How a minibinder changes its grip on a MaoC-like domain

The target is the MaoC-like domain-containing protein from Sphingomonadales, possibly one domain of a longer protein, and the binder is a 92-residue minibinder. Every structure and every outcome described here is computed; nothing has been tested at the bench, so each effect is a model's prediction.

Target sequence: MGEDPSWKLNDVSASEMVFWADLLDDPNPIHSDPEAARRLGFGNRTVNPGPVNLAYVLNLVAQEFGGTTPSRITARFLGNVMAGDDVTATLVEHTDSGGSAVLSRNGDEVVLQADFTMPEDPAS
Starting binder sequence: EKSLREKIKKFKKEAKKEVKKQKKKQKKKKKKKTLRIPASLFKPVINDDDDDGALIALLLVGAVFDDNKPQTVTIDAPKSESENNFLIIVED

The starting design sits on the target through three elements. Its first helix runs past an acidic, partly greasy stretch: Arg5 forms a salt bridge with the target's Asp22, Ile8 rests on Leu23, and Lys12 reaches Leu24 and Asp25. Its third helix presses Leu58, Val61 and Phe65 against a hydrophobic patch that includes the target's Trp20, Leu24, Pro51, Val52 and Phe77. Its second strand lines up beside the target strand from Ser71 to Phe77, mostly through backbone hydrogen bonds, with Asp76 in a salt bridge to the target's Arg72. Ala77 follows in a loop, beside the target's Ser71.

The first candidate carries F65L/D67G, both on the third helix. The complex between the target and the F65L/D67G variant is predicted to bind about as tightly as the starting design, which stays the best design so far. Leu65 still covers the target's Gly50, Pro51 and Phe77. Asp67 had hydrogen bonds to the target's Asn28 and His31 but also sat near Asp26, another negative charge; Gly67 touches nothing steadily. Losing a mixed contact of this kind may cost little.

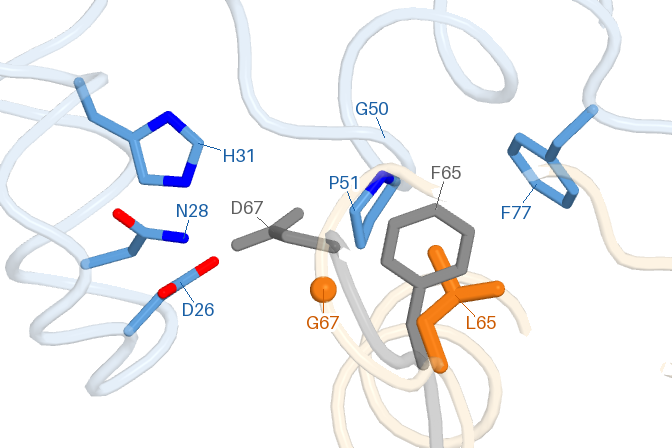
Close-up of F65L/D67G, with the old side chains in gray, the new ones in orange, and the target's Asp26, Asn28, His31, Gly50, Pro51 and Phe77 in blue. These views use one predicted model apiece and draw its polar contacts as dashes; some don't hold up in repeat predictions, and the text doesn't count them.

The next candidate is A77S, in the loop after the second strand. If the binder undergoes A77S, its complex with the target is expected to form about as readily, so the starting design is kept. Ser77 retains the backbone pairing with the target's Ser71 and adds a side-chain hydrogen bond to that residue's backbone. The change is small, and the gain is probably too slight to register.

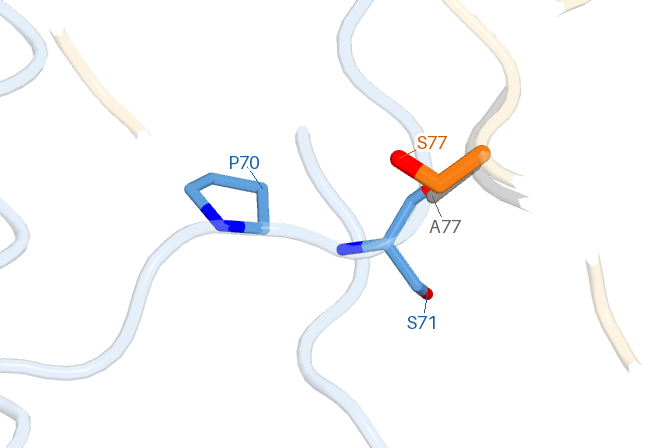
Close-up of A77S, with the target's Pro70 and Ser71.

R5E/V61A/D76E touches the first helix, the third helix and the second strand together. In the binder, this set is likely on par with the best design so far, by prediction, and is not carried forward. Glu76 keeps the salt bridge to the target's Arg72, as expected when one acid replaces another. Glu5 loses Arg5's contacts with the target's Phe19 and Asp22, and Ala61 keeps Pro51 but lets go of Phe77. The contacts don't explain why these losses leave the prediction level.

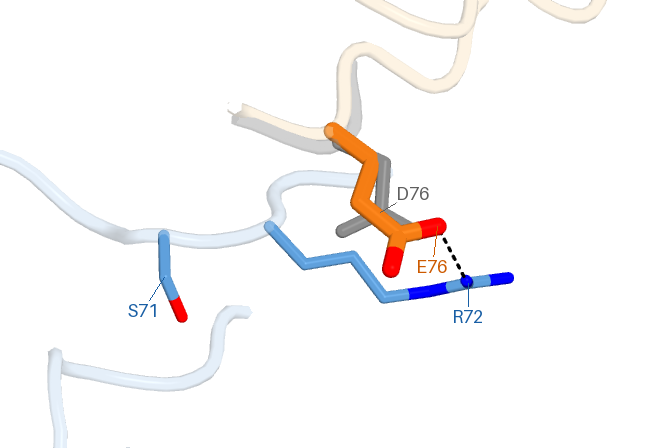
Close-up of D76E, with the target's Ser71 and Arg72.

A77F returns to the loop position. The complex between the target and the A77F variant is predicted to bind more tightly than the starting design, and it becomes the best design so far. Ala77 reached only Ser71; Phe77 keeps the backbone pairing there and also covers the target's Thr69 and Pro70. The likely reason is size: a large aromatic ring buries more surface than a methyl group. Elsewhere, Lys12 gains a salt bridge with the target's Asp25, while Leu58 shifts off Trp20 and Leu24.

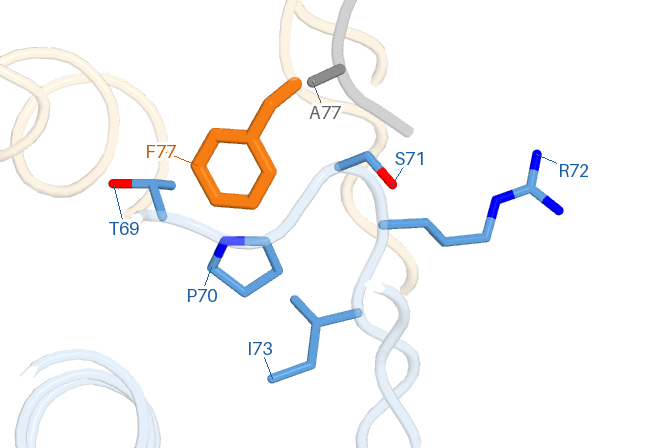
Close-up of A77F, with the target's Thr69, Pro70, Ser71, Arg72 and Ile73.

L58M swaps one flexible hydrophobic residue for another in the middle of the third helix. If the binder undergoes L58M, its complex with the target is predicted to form less readily, so the A77F design stands. In that design Leu58 lies on the target's Pro51, Leu54, Ala55 and Leu58. Met58 gives up Leu54 and Leu58 but regains Trp20, Leu24 and Val52. Around it, the binder's Arg5 leaves the target's Leu23 and Lys12 loses its salt bridge with Asp25. That lost charge pairing may contribute, though the contacts at position 58 itself give no clear reason.

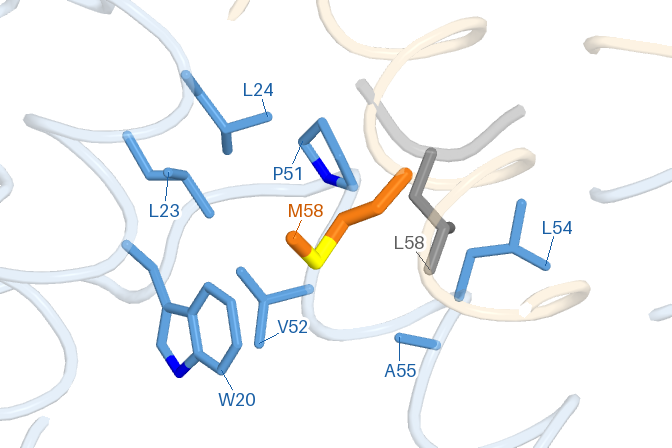
Close-up of L58M, with the target's Trp20, Leu23, Leu24, Pro51, Val52, Leu54 and Ala55.

L58W/D67S/T72M tries a bulkier ring at the same helix position, along with two other changes. In the binder, it is likely a poorer candidate than the best design so far, according to the model, and is dropped. Trp58 reaches the target's Trp20, Leu23, Leu24 and Pro51 but loses Leu54, Ala55 and Leu58. Ser67 makes none of the hydrogen bonds Asp67 had with the target's His31 and the backbone of Gly50, while Met72 lies against Thr74 and Arg76. With the mutations made together, the blame can't be assigned.

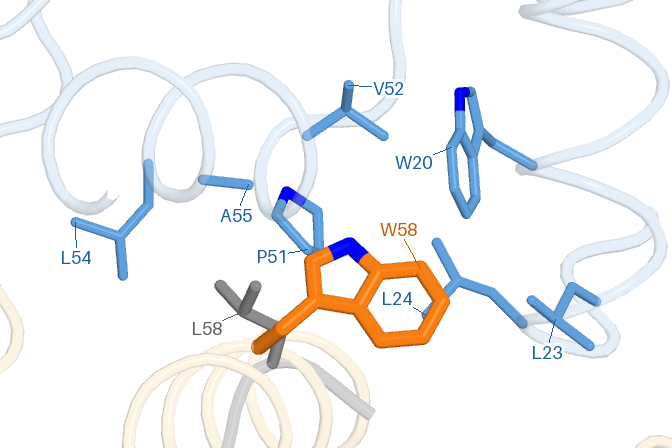
Close-up of L58W, with the target's Trp20, Leu23, Leu24, Pro51, Val52, Leu54 and Ala55.

V61Y/P70S pairs a change on the third helix with one in the loop before the second strand. The complex between the target and the V61Y/P70S variant is predicted to bind far less tightly than the best design so far, which is unchanged. Yet Tyr61 covers more of the target than Val61 did, touching Pro51, Leu54 and Phe77, and Ser70 gains a hydrogen bond to the backbone of the target's Phe77. The added contacts don't account for so large a drop, nor show which mutation causes it.

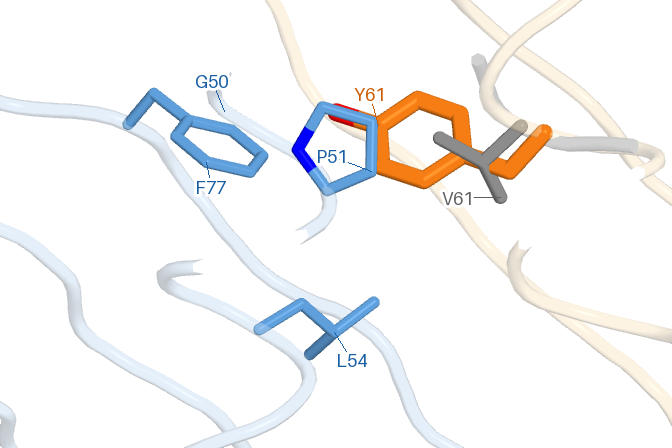
Close-up of V61Y, with the target's Gly50, Pro51, Leu54 and Phe77.

V61A, made alone, goes the other way in size. If the binder undergoes V61A, its complex with the target is expected to form far less readily, and the A77F design is kept. Ala61 still rests on the target's Pro51. Around it, Arg5 leaves the target's Leu23, Leu58 gives up Leu54 for Trp20, and the salt bridge to Asp25 passes from Lys12 to Lys16. Nothing in these exchanges explains a loss this large, especially as V61A was tolerated in the starting design alongside other changes.

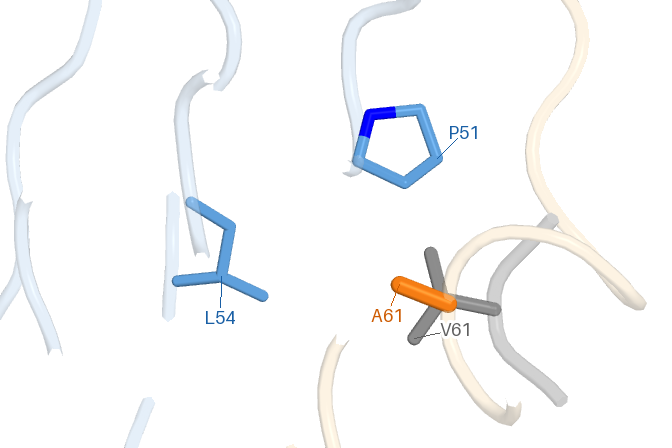
Close-up of V61A, with the target's Pro51 and Leu54.

K12E/S80R reverses a charge on the first helix and adds one in a distant loop. In the binder, it is likely a poorer candidate than the best design so far, in the model's estimate, and is set aside. Lys12 had a salt bridge with the target's Asp25 and a hydrogen bond to the backbone of Leu23; Glu12 makes no steady contact. A negative side chain probably suits this acidic stretch badly, even though Lys16 takes up Asp25. Residue 80 touches nothing before or after.

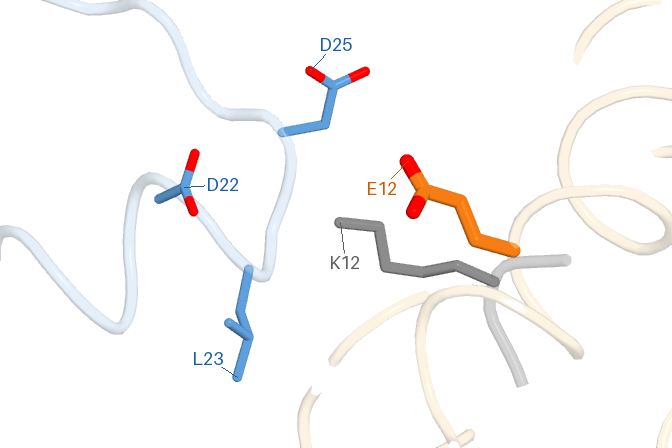
Close-up of K12E, with the target's Asp22, Leu23 and Asp25.

K12M/T74Q puts an uncharged, greasy side chain at the same helix position and lengthens a polar one on the second strand. The complex between the target and the K12M/T74Q variant is predicted to bind more tightly than the A77F design, and it becomes the best design so far. Met12 lies on the target's Leu24, while the binder's Lys9 and Lys13 now form salt bridges with Asp22 and Asp25. Gln74 covers the target's Arg72 and Thr74, without the earlier hydrogen bond to Thr74. Met12 may pay off because neighboring lysines still answer the acidic charges, but the two mutations can't be separated.

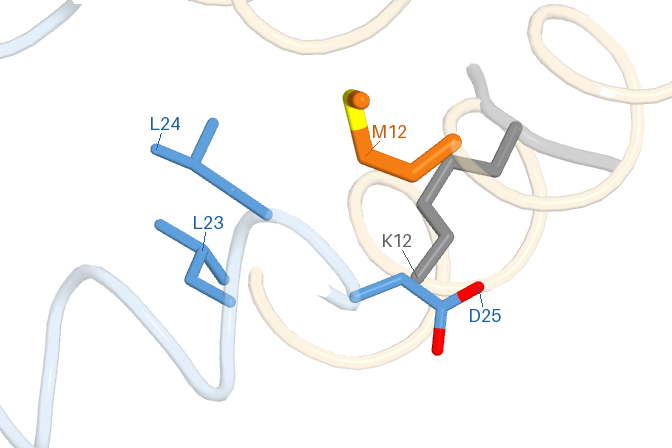
Close-up of K12M, with the old binder laid onto the new pose and the target's Leu23, Leu24 and Asp25.

I8F/F65L trades sizes between the first and third helices. If the binder undergoes I8F/F65L, its complex with the target is predicted to form about as readily, so nothing is carried forward. Phe8 stays on the target's Leu23, as Ile8 did. Leu65 keeps Gly50 and Phe77 but loses Pro51. Both positions remain hydrophobic, which probably matters more here than the exact shape.

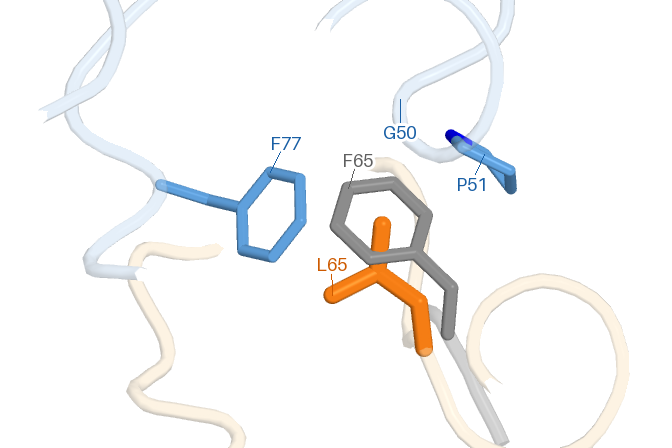
Close-up of F65L, with the target's Gly50, Pro51 and Phe77.

L58M comes up again, now in the K12M/T74Q background. In the binder, it is likely on par with the best design so far, by the model's reckoning, and the design stays as it was. Here Leu58 already lies on the target's Trp20, Leu24, Pro51, Val52 and Ala55, and Met58 meets the same residues. With the same surface covered by a similar greasy side chain, a level result is reasonable.

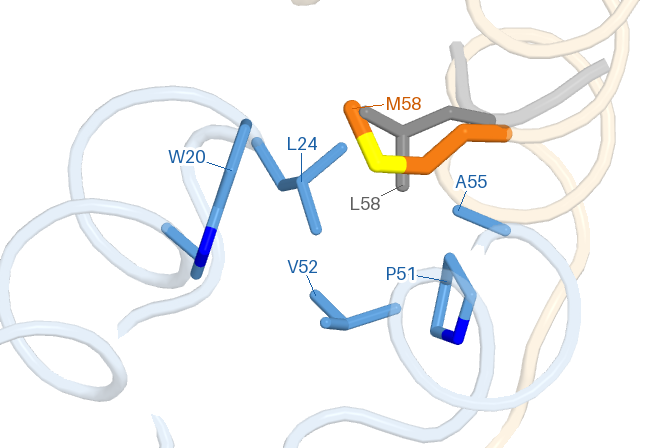
Close-up of L58M in the newer background, with the target's Trp20, Leu24, Pro51, Val52 and Ala55.

L58F/L59A changes two neighbors on the third helix. The complex between the target and the L58F/L59A variant is predicted to bind less tightly than the best design so far, and it is not kept. Phe58 holds the target's Trp20, Leu24, Pro51 and Val52 but loses Ala55. Ala59 gives up the slight contact Leu59 had with Leu24. Less greasy surface is buried, which may be the reason, though the two mutations share the result.

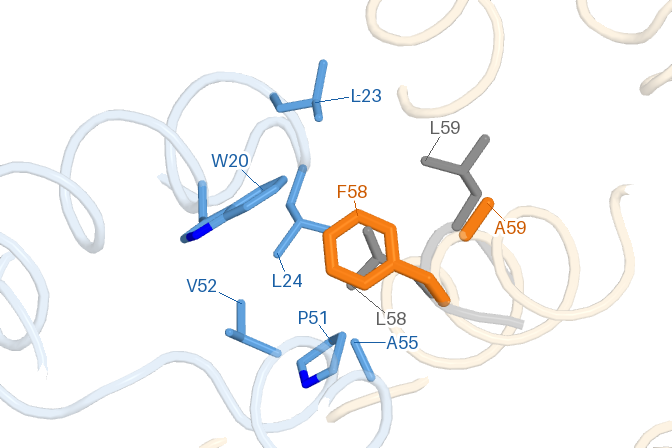
Close-up of L58F/L59A, with the target's Trp20, Leu23, Leu24, Pro51, Val52 and Ala55.

P44D/Q71D/K79Q alters the second helix, the second strand and the loop beyond it. If the binder undergoes P44D/Q71D/K79Q, its complex with the target is expected to form more readily, and this becomes the best design so far. Residue 44 touches nothing before or after. Asp71 keeps the backbone pairing with the target's Phe77. Gln79 is the one with new contacts, on the target's Ser71 and Pro119, where Lys79 had none. That may help, but the mutations came together and the credit stays shared.

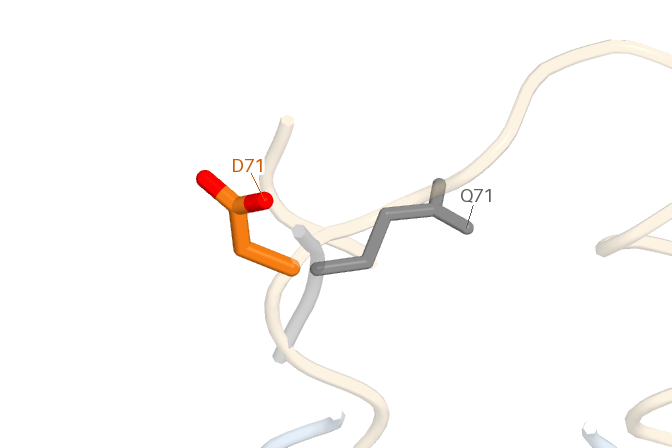
Close-up of Q71D, where no target residue is close enough to be drawn.

K9R/V61L makes two conservative swaps. In the binder, the pair is likely on par with the best design so far, as predicted, and is not carried forward. Arg9 keeps the salt bridge with the target's Asp22 and the hydrogen bond to its backbone, though it leaves Leu23. Leu61 stays on Pro51 and adds Leu54. Charge and greasiness are both preserved, which fits a level result.

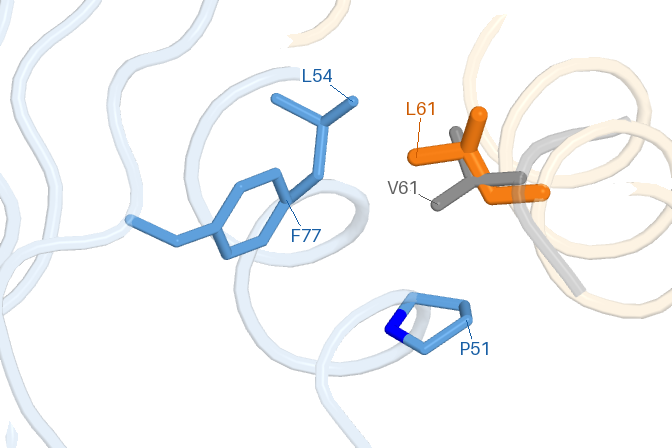
Close-up of V61L, with the target's Pro51, Leu54 and Phe77.

R5N/D52A/L58F spans the first helix, a loop and the third helix. The complex between the target and the R5N/D52A/L58F variant is predicted to bind about as tightly as the best design so far, which remains in place. Asn5 loses the salt bridge with the target's Asp22 but touches Phe19 and Leu23. Ala52 drops a faint contact with Thr69. Phe58 covers all the residues Leu58 did. Lys9 still answers Asp22, which may soften the loss at position 5.

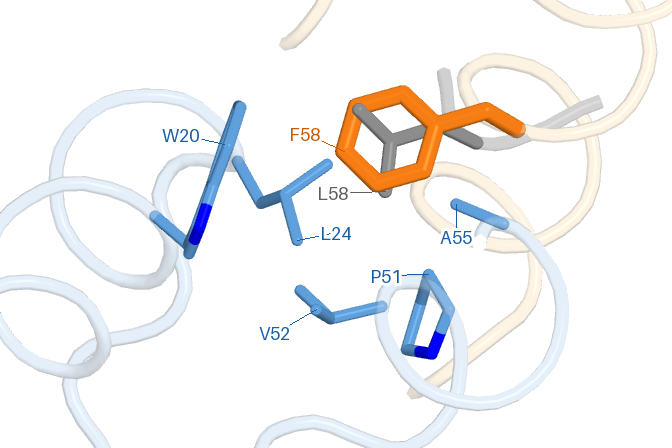
Close-up of L58F, with the target's Trp20, Leu24, Pro51, Val52 and Ala55.

The best design overall is therefore the one reached with P44D/Q71D/K79Q, which also carries A77F and K12M/T74Q. It is predicted to bind far better than the starting design.

Final binder sequence: EKSLREKIKKFMKEAKKEVKKQKKKQKKKKKKKTLRIPASLFKDVINDDDDDGALIALLLVGAVFDDNKPDTVQIDFPQSESENNFLIIVED

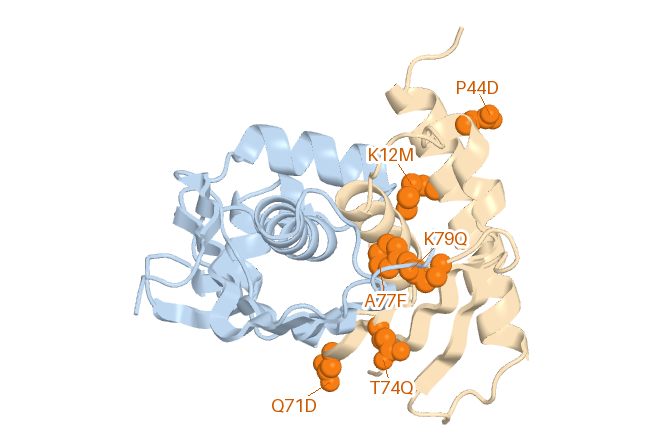
The whole final complex, with the target in pale blue, the binder in pale orange, and the side chains that differ from the start as orange spheres.

Taken together, the predictions favor a binder that answers this target's acidic stretch with positive charge and its greasy patch with hydrophobic side chains. On the first helix, Lys9 and its neighboring lysines suit Asp22 and Asp25. Position 12 appears to accept a greasy methionine over Leu24 while those lysines remain, and a glutamate there is best avoided. Position 8 wants a hydrophobic residue for Leu23. Arg5 looks replaceable, though it was only changed in company.

On the third helix, position 58 should stay hydrophobic and cover Trp20, Leu24, Pro51, Val52 and Ala55. Leucine is the safest choice; methionine and phenylalanine are level or worse depending on the background, and the one tryptophan variant did poorly. Position 61 favors valine or perhaps leucine. Alanine there is risky, and tyrosine is doubtful, since it was tested only with P70S. Position 65 takes phenylalanine or leucine.

Along the second strand, the predictions favor keeping the backbone pairing with the target strand, and an acid at position 76 for Arg72. The clearest single lesson is at position 77, where a large aromatic side chain over Thr69, Pro70 and Ser71 is predicted to do better than alanine, while serine merely matches it. Glutamine at positions 74 and 79 looks favorable, but each arrived with other mutations, so its own share remains open.